# Editing a nanobody against thioredoxin

The target is thioredoxin from Methanocaldococcus jannaschii.

Target sequence: MVRVMVVIRIFGTGCPKCNQTYENVKKAVEELGIDAEIVKVTDVNEIAEWVFVTPGVAFDDVIVFEGKIPSVEEIKEELKSYLEGK

Starting nanobody, numbered sequentially along its chain: QVQLQESGGGLVQPGGSLRLSCAASGFTFSSYLMSWVRQAPGEGREWVSGITGKRGRTDYADSVKGRFTIARDNVKNTLYLLMDSLKSDDTAVYYCAKADAYDDSKNIDYFDSWGQGTQVTVSS

The two are predicted to dock like this:
Amino acid sequence: MVRVMVVIRIFGTGCPKCNQTYENVKKAVEELGIDAEIVKVTDVNEIAEWVFVTPGVAFDDVIVFEGKIPSVEEIKEELKSYLEGK
Amino acid sequence: QVQLQESGGGLVQPGGSLRLSCAASGFTFSSYLMSWVRQAPGEGREWVSGITGKRGRTDYADSVKGRFTIARDNVKNTLYLLMDSLKSDDTAVYYCAKADAYDDSKNIDYFDSWGQGTQVTVSS
């Protein structure tokens, strides 16, 4: 069983928006100092199971961003809210 | 070969309801995001609603949100659009479409397969 506080999935095929989203998520996790597993989902058939528009971000099974590059601050705010309600 | 066949259109009074169906074959239906797109007379095509494959996540255009419900039956390979509280502005040919674009599955330029369409007419 995975013992991280959250699994963060980033959906995208490796486009510039998706890479920037990954970097922003990485920075948000570092700044909060939380124990998170960050997973890139790049298979187009798998992406289509989760989101309508890339880039997408999910915390565990909850999609929190879709079709935008969330800022580091937006991600930190959503992570804090998600983890407090967990 | 991908085949999509819509049915269930017709003439209905304002405030009425219709259920559209789309029979799908020739691909693994449950693996694909499916959409309804409509085209009113003299207008371009407008994305109406979509539903993801196995997870069944749905989304709607603002113009139909709260009135239309998209659903799928992955056993029968059938896509549905339940339309309630119909208005004259909903008059259009409704298409079932298979999305193959993964950057923006609401962008109809990226749809690779379309049905023939079914006419919905809301008469005042």

The structures and outcomes here are all computed predictions, with no measurement of affinity behind them.

## Across the binder's CDR loops

What happens when the binder's CDR3 takes D100->N, D103->Y, D104->N and I108->L? The design ranks slightly lower than the start, which remains the best design so far. Three negative charges disappear, but neither version has a reliable placement on the target, so contacts cannot explain the dip.

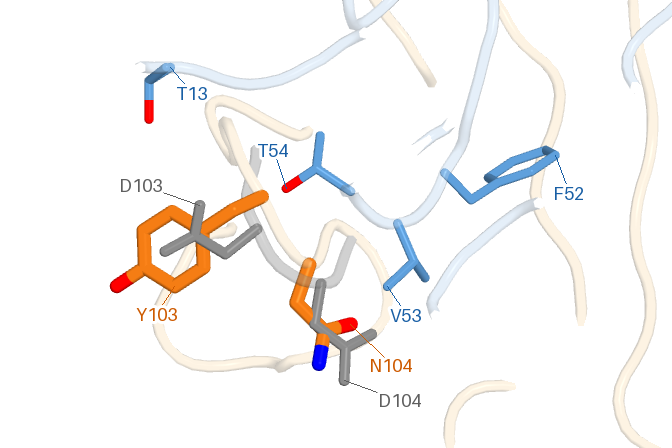
Binder edits D103->Y and D104->N near target T13, F52, V53 and T54, with old side chains gray, new ones orange and target residues blue. Dashes in these pictures mark polar contacts in a single prediction; the text follows the consensus of the predictions, so the two can differ.

How does the binder fare with Y32->S in CDR1 and D103->G, K106->E and D109->A in CDR3? It ranks about level with the start, and the edits are set aside. A placement does emerge, in which binder E106 grazes target V53 and T54, and binder A109 brushes target F52. The binder's S32 and G103 make no lasting contact.

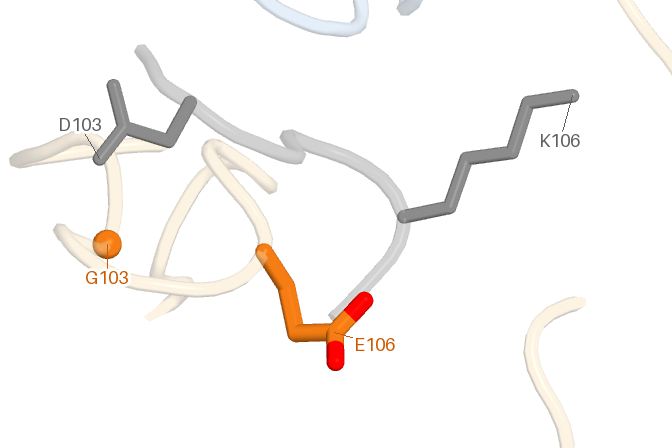
Binder edits D103->G and K106->E, with the old binder laid onto the new pose.

What comes of T52->R and T58->I in the binder's CDR2, together with D104->F and K106->L in CDR3? The combination ranks lower and is dropped. It adds a long, charged arginine and three hydrophobic side chains, but the pose is uncertain and no single edit can be blamed.

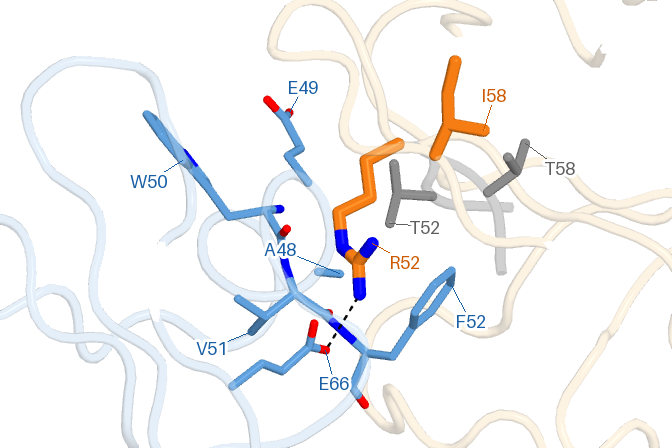
Binder edits T52->R and T58->I near target E49, W50, F52 and E66.

What does the binder's CDR2 edit R55->S do alone? It ranks lower, so arginine stays. Serine gives up both reach and positive charge, either of which may matter, though there is no dependable pose to show how.

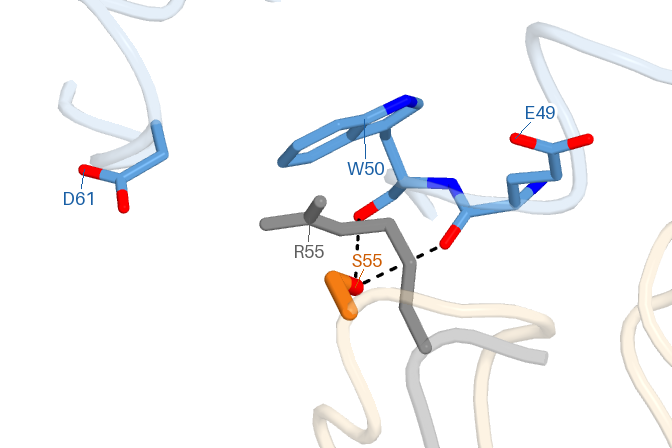
Binder edit R55->S beside target E49, W50 and D61.

And if the binder takes R55->W along with D103->M? This pair ranks below the start and is discarded. Two charged side chains become largely hydrophobic ones, and the placement on the target stays unresolved.

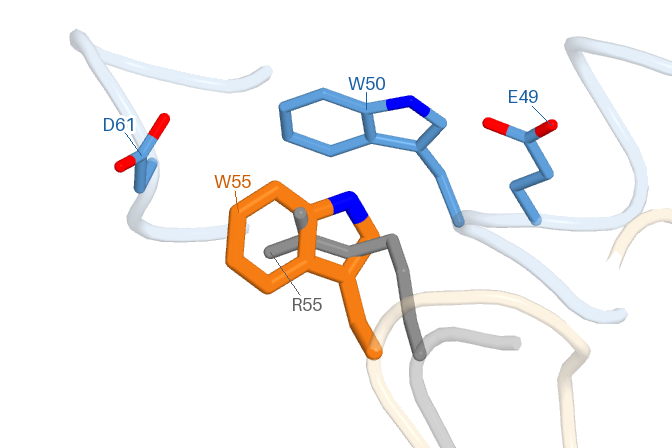
Binder edit R55->W beside target E49, W50 and D61.

Where do G50->Y in the binder's CDR2 and Y102->W in its CDR3 leave the design? It ranks lower, and neither edit is kept. Both add aromatic bulk, but without a trustworthy pose the cause is unclear.

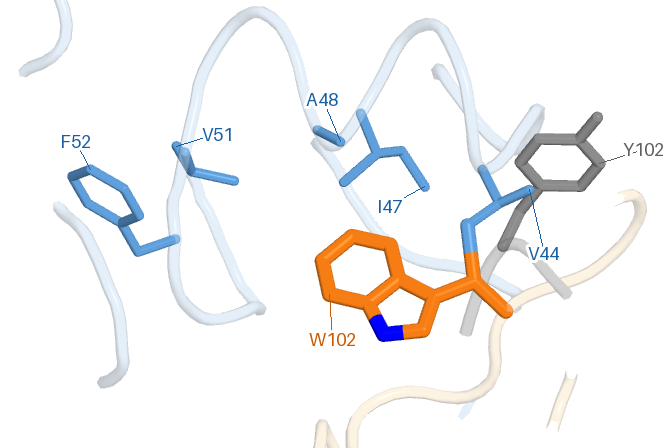
Binder edit Y102->W near target V44, I47, A48 and F52, with the old binder laid onto the new pose.

What follows from rewriting the binder's CDR2 with T52->M, R57->M, T58->L and D59->K? The result ranks lower, and the start stands. The loop trades polar groups for hydrophobic ones and reverses the charge at position 59, still without settling on the target.

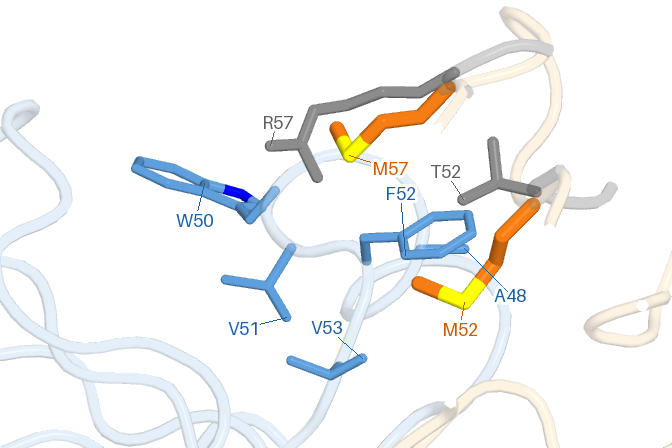
Binder edits R57->M and T52->M near target W50, V51 and F52, with the old binder laid onto the new pose.

## CDR3 and the target's F52 loop

How does the binder respond to D103->Y by itself? It ranks lower, so aspartate is retained. A small acid gives way to a large ring, but both poses are too doubtful to supply a reason.

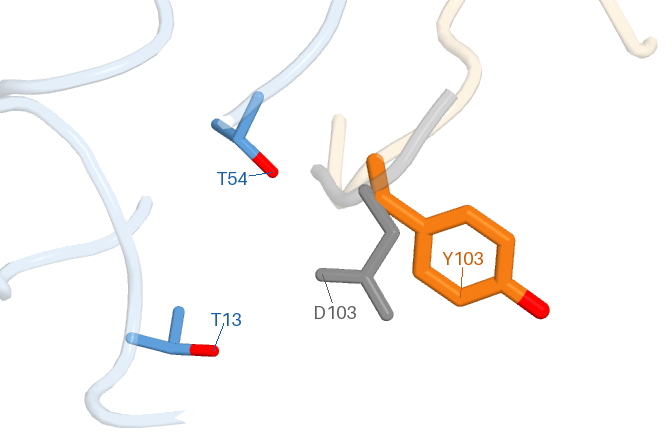
Binder edit D103->Y near target T13 and T54.

What is the effect of S105->A in the binder's CDR3? This step ranks higher and becomes the best design so far. The binder now has a credible pose, with its A105 resting against target F52 and their backbones joined by a hydrogen bond.

Alanine is serine without the hydroxyl, and a plain methyl group probably suits the hydrophobic ring better. The hydrogen bond uses only main-chain atoms, so any help it gets from the edit is indirect.

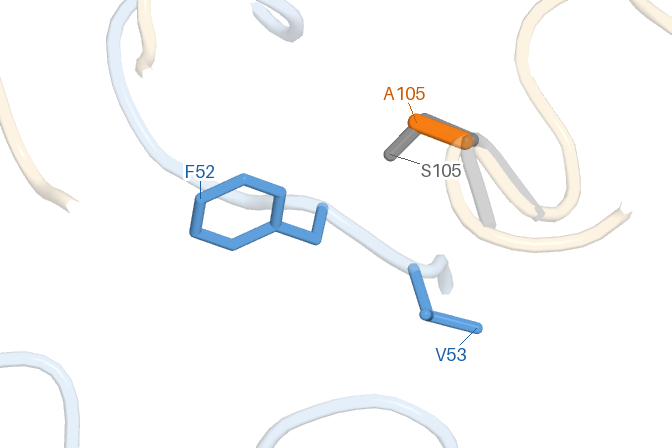
Binder edit S105->A beside target F52 and V53.

## Along the target's helix

With A105 carried forward, what does R55->M do in the binder's CDR2? The design ranks lower, and the edit is dropped. Binder R55 lies against target E49 and W50 and hydrogen-bonds to the backbone of target D61, whereas methionine leaves the pose uncertain. Methionine is long, but its side chain has no charge or hydrogen-bond donor. Alongside the serine and tryptophan results, this suggests that the position needs arginine's combination of reach and a charged tip.

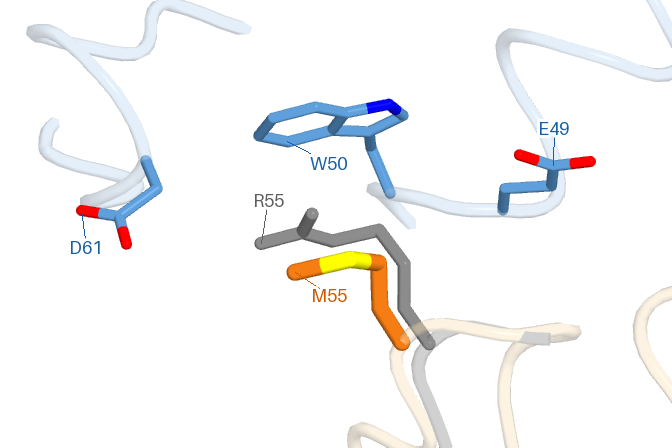
Binder edit R55->M beside target E49, W50 and D61.

How does Y102->N in the binder's CDR3 turn out? It ranks far lower and is not kept. Binder Y102 leans on target V44, and with asparagine the whole placement becomes unreliable. Losing that hydrophobic contact may contribute, but asparagine could also alter the loop's shape, and this step cannot separate the two.

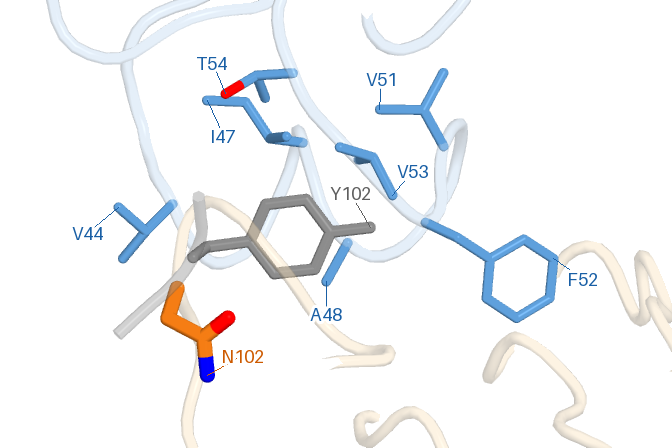
Binder edit Y102->N near target V44, I47, A48 and F52.

## Around target F52, V53 and T54

What happens with D103->Q in the binder? Glutamine ranks lower, so aspartate stays. The backbone-to-backbone hydrogen bond with target T54 survives, and another hydrogen bond to T54 appears. Elsewhere, binder K106 gains contact with target V53, while binder K54 loses its contact with target E49. These mixed changes do not clearly explain the fall.

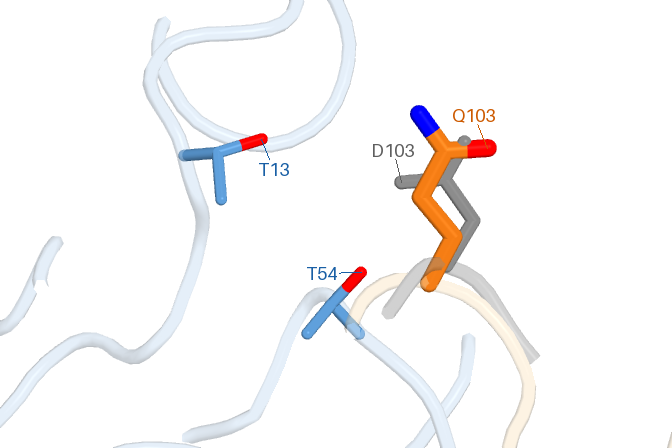
Binder edit D103->Q near target T13 and T54.

What do L33->I in the binder's CDR1 and D104->N in its CDR3 do together? They rank far higher, giving a new best design so far. Binder L33 touches target F52, while I33 reaches both F52 and target A48. Binder N104 keeps the aspartate's contact with target V53, and binder K106 now meets V53 too.

Isoleucine branches nearer the backbone and may fit better between helix and loop, while a neutral amide may be easier than an acid to place beside valine. Neither edit is tested alone, so the credit belongs to the pair.

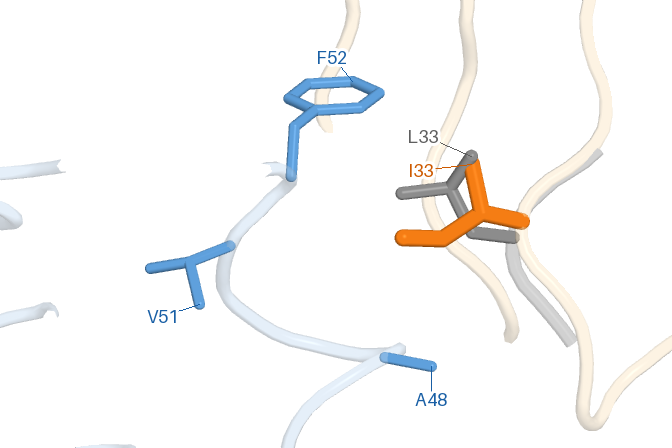
Binder edit L33->I beside target A48, V51 and F52.

Where does the binder stand after K54->N and D103->Y? Its rank is about unchanged, and the pair is not adopted. Binder K54 rests against target E49, whereas N54 hydrogen-bonds to it. Binder Y103 loses the backbone bond to target T54 and only skims T54 and F52. New contacts link binder R55, A101 and Y102 to target E49, I47 and T13, respectively, so gains and losses may cancel.

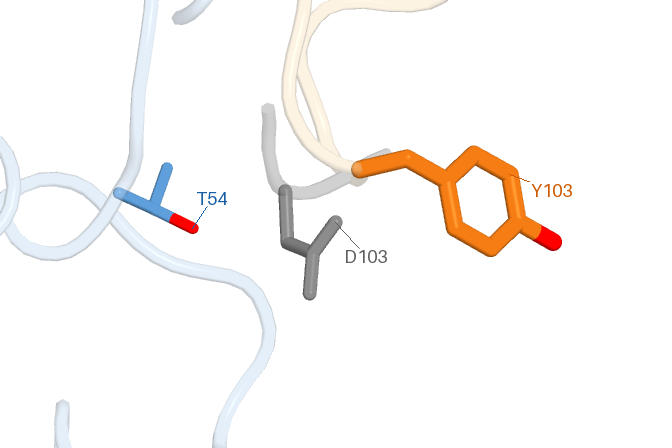
Binder edit D103->Y beside target T54.

What does K106->Y change in the binder's CDR3? The design ranks about the same, so lysine stays. Either side chain lies against target F52 and V53, plausibly because lysine's carbon chain and tyrosine's ring both offer nonpolar surface. Binder S31 gains contact with target N45, and binder Y102 hydrogen-bonds to target T13. In exchange, binder D103 loses its bond to target T54, and binder N104 its contact with target V53.

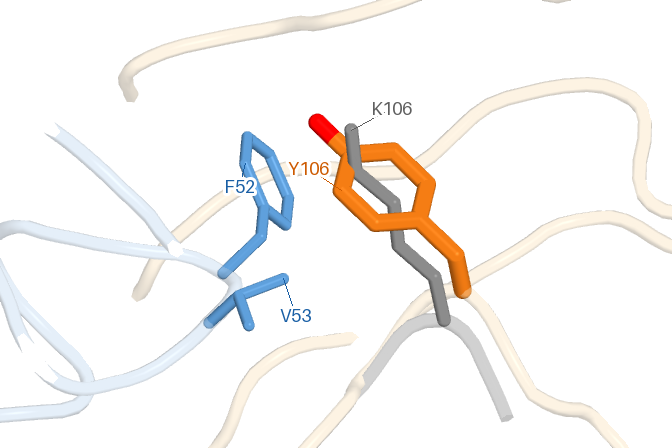
Binder edit K106->Y beside target F52 and V53.

## CDR2 and the target's strand

How does R57->F in the binder's CDR2 compare? It ranks lower and is discarded. Binder R57 hydrogen-bonds to the backbone of target W50, lies along target F52 and I63, and forms a salt bridge with target E66. Phenylalanine only rests on W50. Its ring can make neither polar interaction, which probably outweighs gains elsewhere, including a salt bridge between binder R55 and target D61.

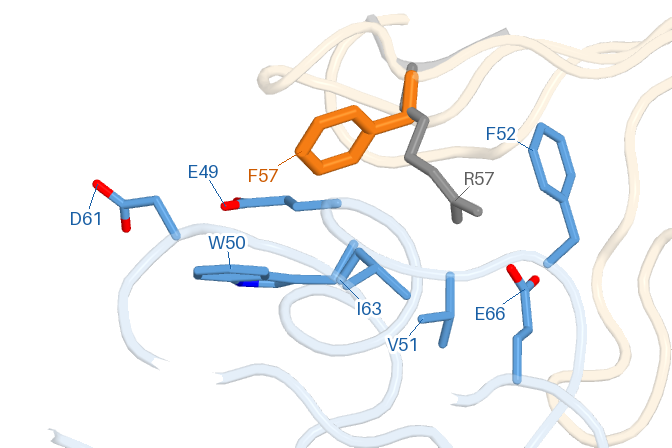
Binder edit R57->F among target W50, F52, I63 and E66.

## The edges of the interface

What results from S31->D in the binder's CDR1 with Y102->G, K106->Y and F111->V in CDR3? The set ranks higher and is carried forward as the best design so far. Binder S31 only brushes target N45 and A48, whereas D31 sits against N45. Binder Y106 keeps lysine's contacts with target F52 and V53, and binder K54 gains a salt bridge to target E49. Binder position 102 gives up a faint touch on target T54, and position 111 has no consistent contact before or after.

K106->Y alone makes little difference, so the gain presumably involves the other edits or their combination. The tolerance of glycine also shows that this version of the binder does not need a ring at 102, despite the earlier result with asparagine.

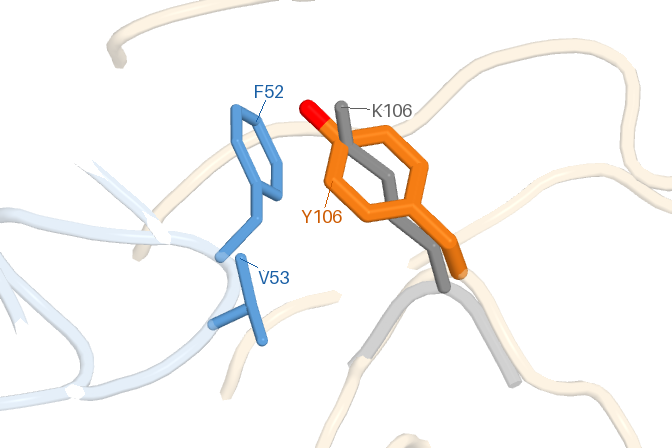
Binder edit K106->Y beside target F52 and V53.

What do D100->A and A101->P do in the binder's CDR3? They leave the rank about where it is and are not kept. Binder position 100 holds no lasting contact either way, and proline meets target V44 as alanine does. Binder D103 gains a hydrogen bond to target T13 while binder R57 loses contact with target I63, perhaps an even trade.

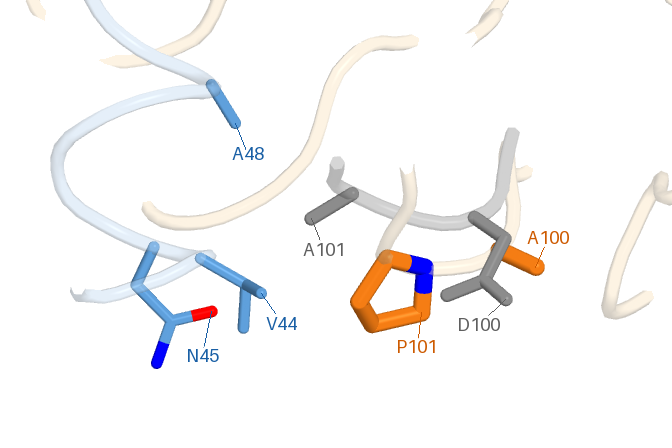
Binder edits A101->P and D100->A near target V44, N45 and A48.

How does I51->V in the binder's CDR2 fare? It ranks roughly level, and isoleucine stays. Both side chains only graze target F52, which may be why removing one carbon matters little, even though binder T52 gains contact with target V51.

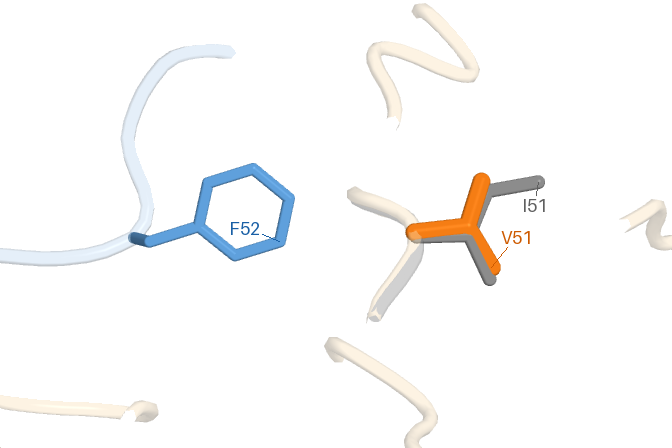
Binder edit I51->V near target F52.

## The whole interface

The best design overall carries S31->D, L33->I, Y102->G, D104->N, S105->A, K106->Y and F111->V. It ranks far higher than the start, and its interface is predicted with confidence.

Final nanobody: QVQLQESGGGLVQPGGSLRLSCAASGFTFSDYIMSWVRQAPGEGREWVSGITGKRGRTDYADSVKGRFTIARDNVKNTLYLLMDSLKSDDTAVYYCAKADAGDNAYNIDYVDSWGQGTQVTVSS

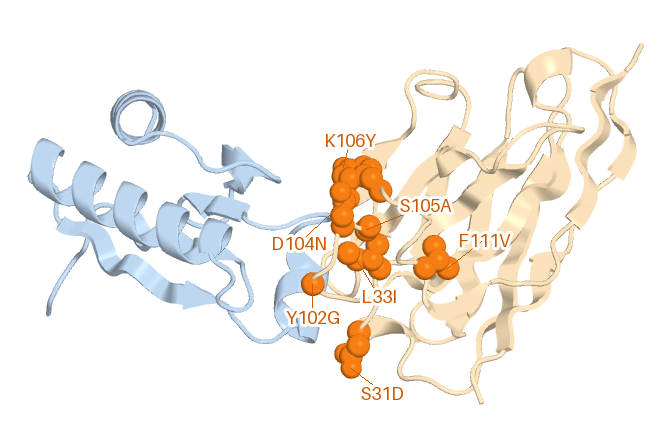
The final complex, with the target pale blue, the binder pale orange and side chains that differ from the start as orange spheres.

The predictions favor a binder that surrounds target F52, here with its I33, T52, R57, D59, A105 and Y106. Small, nonpolar alanine at binder position 105 is the clearest single gain. Branched I33 and neutral N104, which meet target A48 and V53 respectively, are favored as a pair, while position 106 accepts lysine or tyrosine.

Along the target's helix, binder D31 meets N45, binder A101 meets V44, and binder G53 bonds to the backbone of A48. Binder T52 and K54 engage target E49. The predictions favor arginine at binder positions 55 and 57, where long side chains reach the backbones of target D61 and W50, and R57 pairs with target E66.

The edits to avoid are those that replace either arginine, put asparagine at binder position 102, or swap binder D103 alone for tyrosine or glutamine. Added hydrophobic bulk brings no dependable gain: the predictions favor a close fit around target F52 with the polar contacts of CDR2 intact.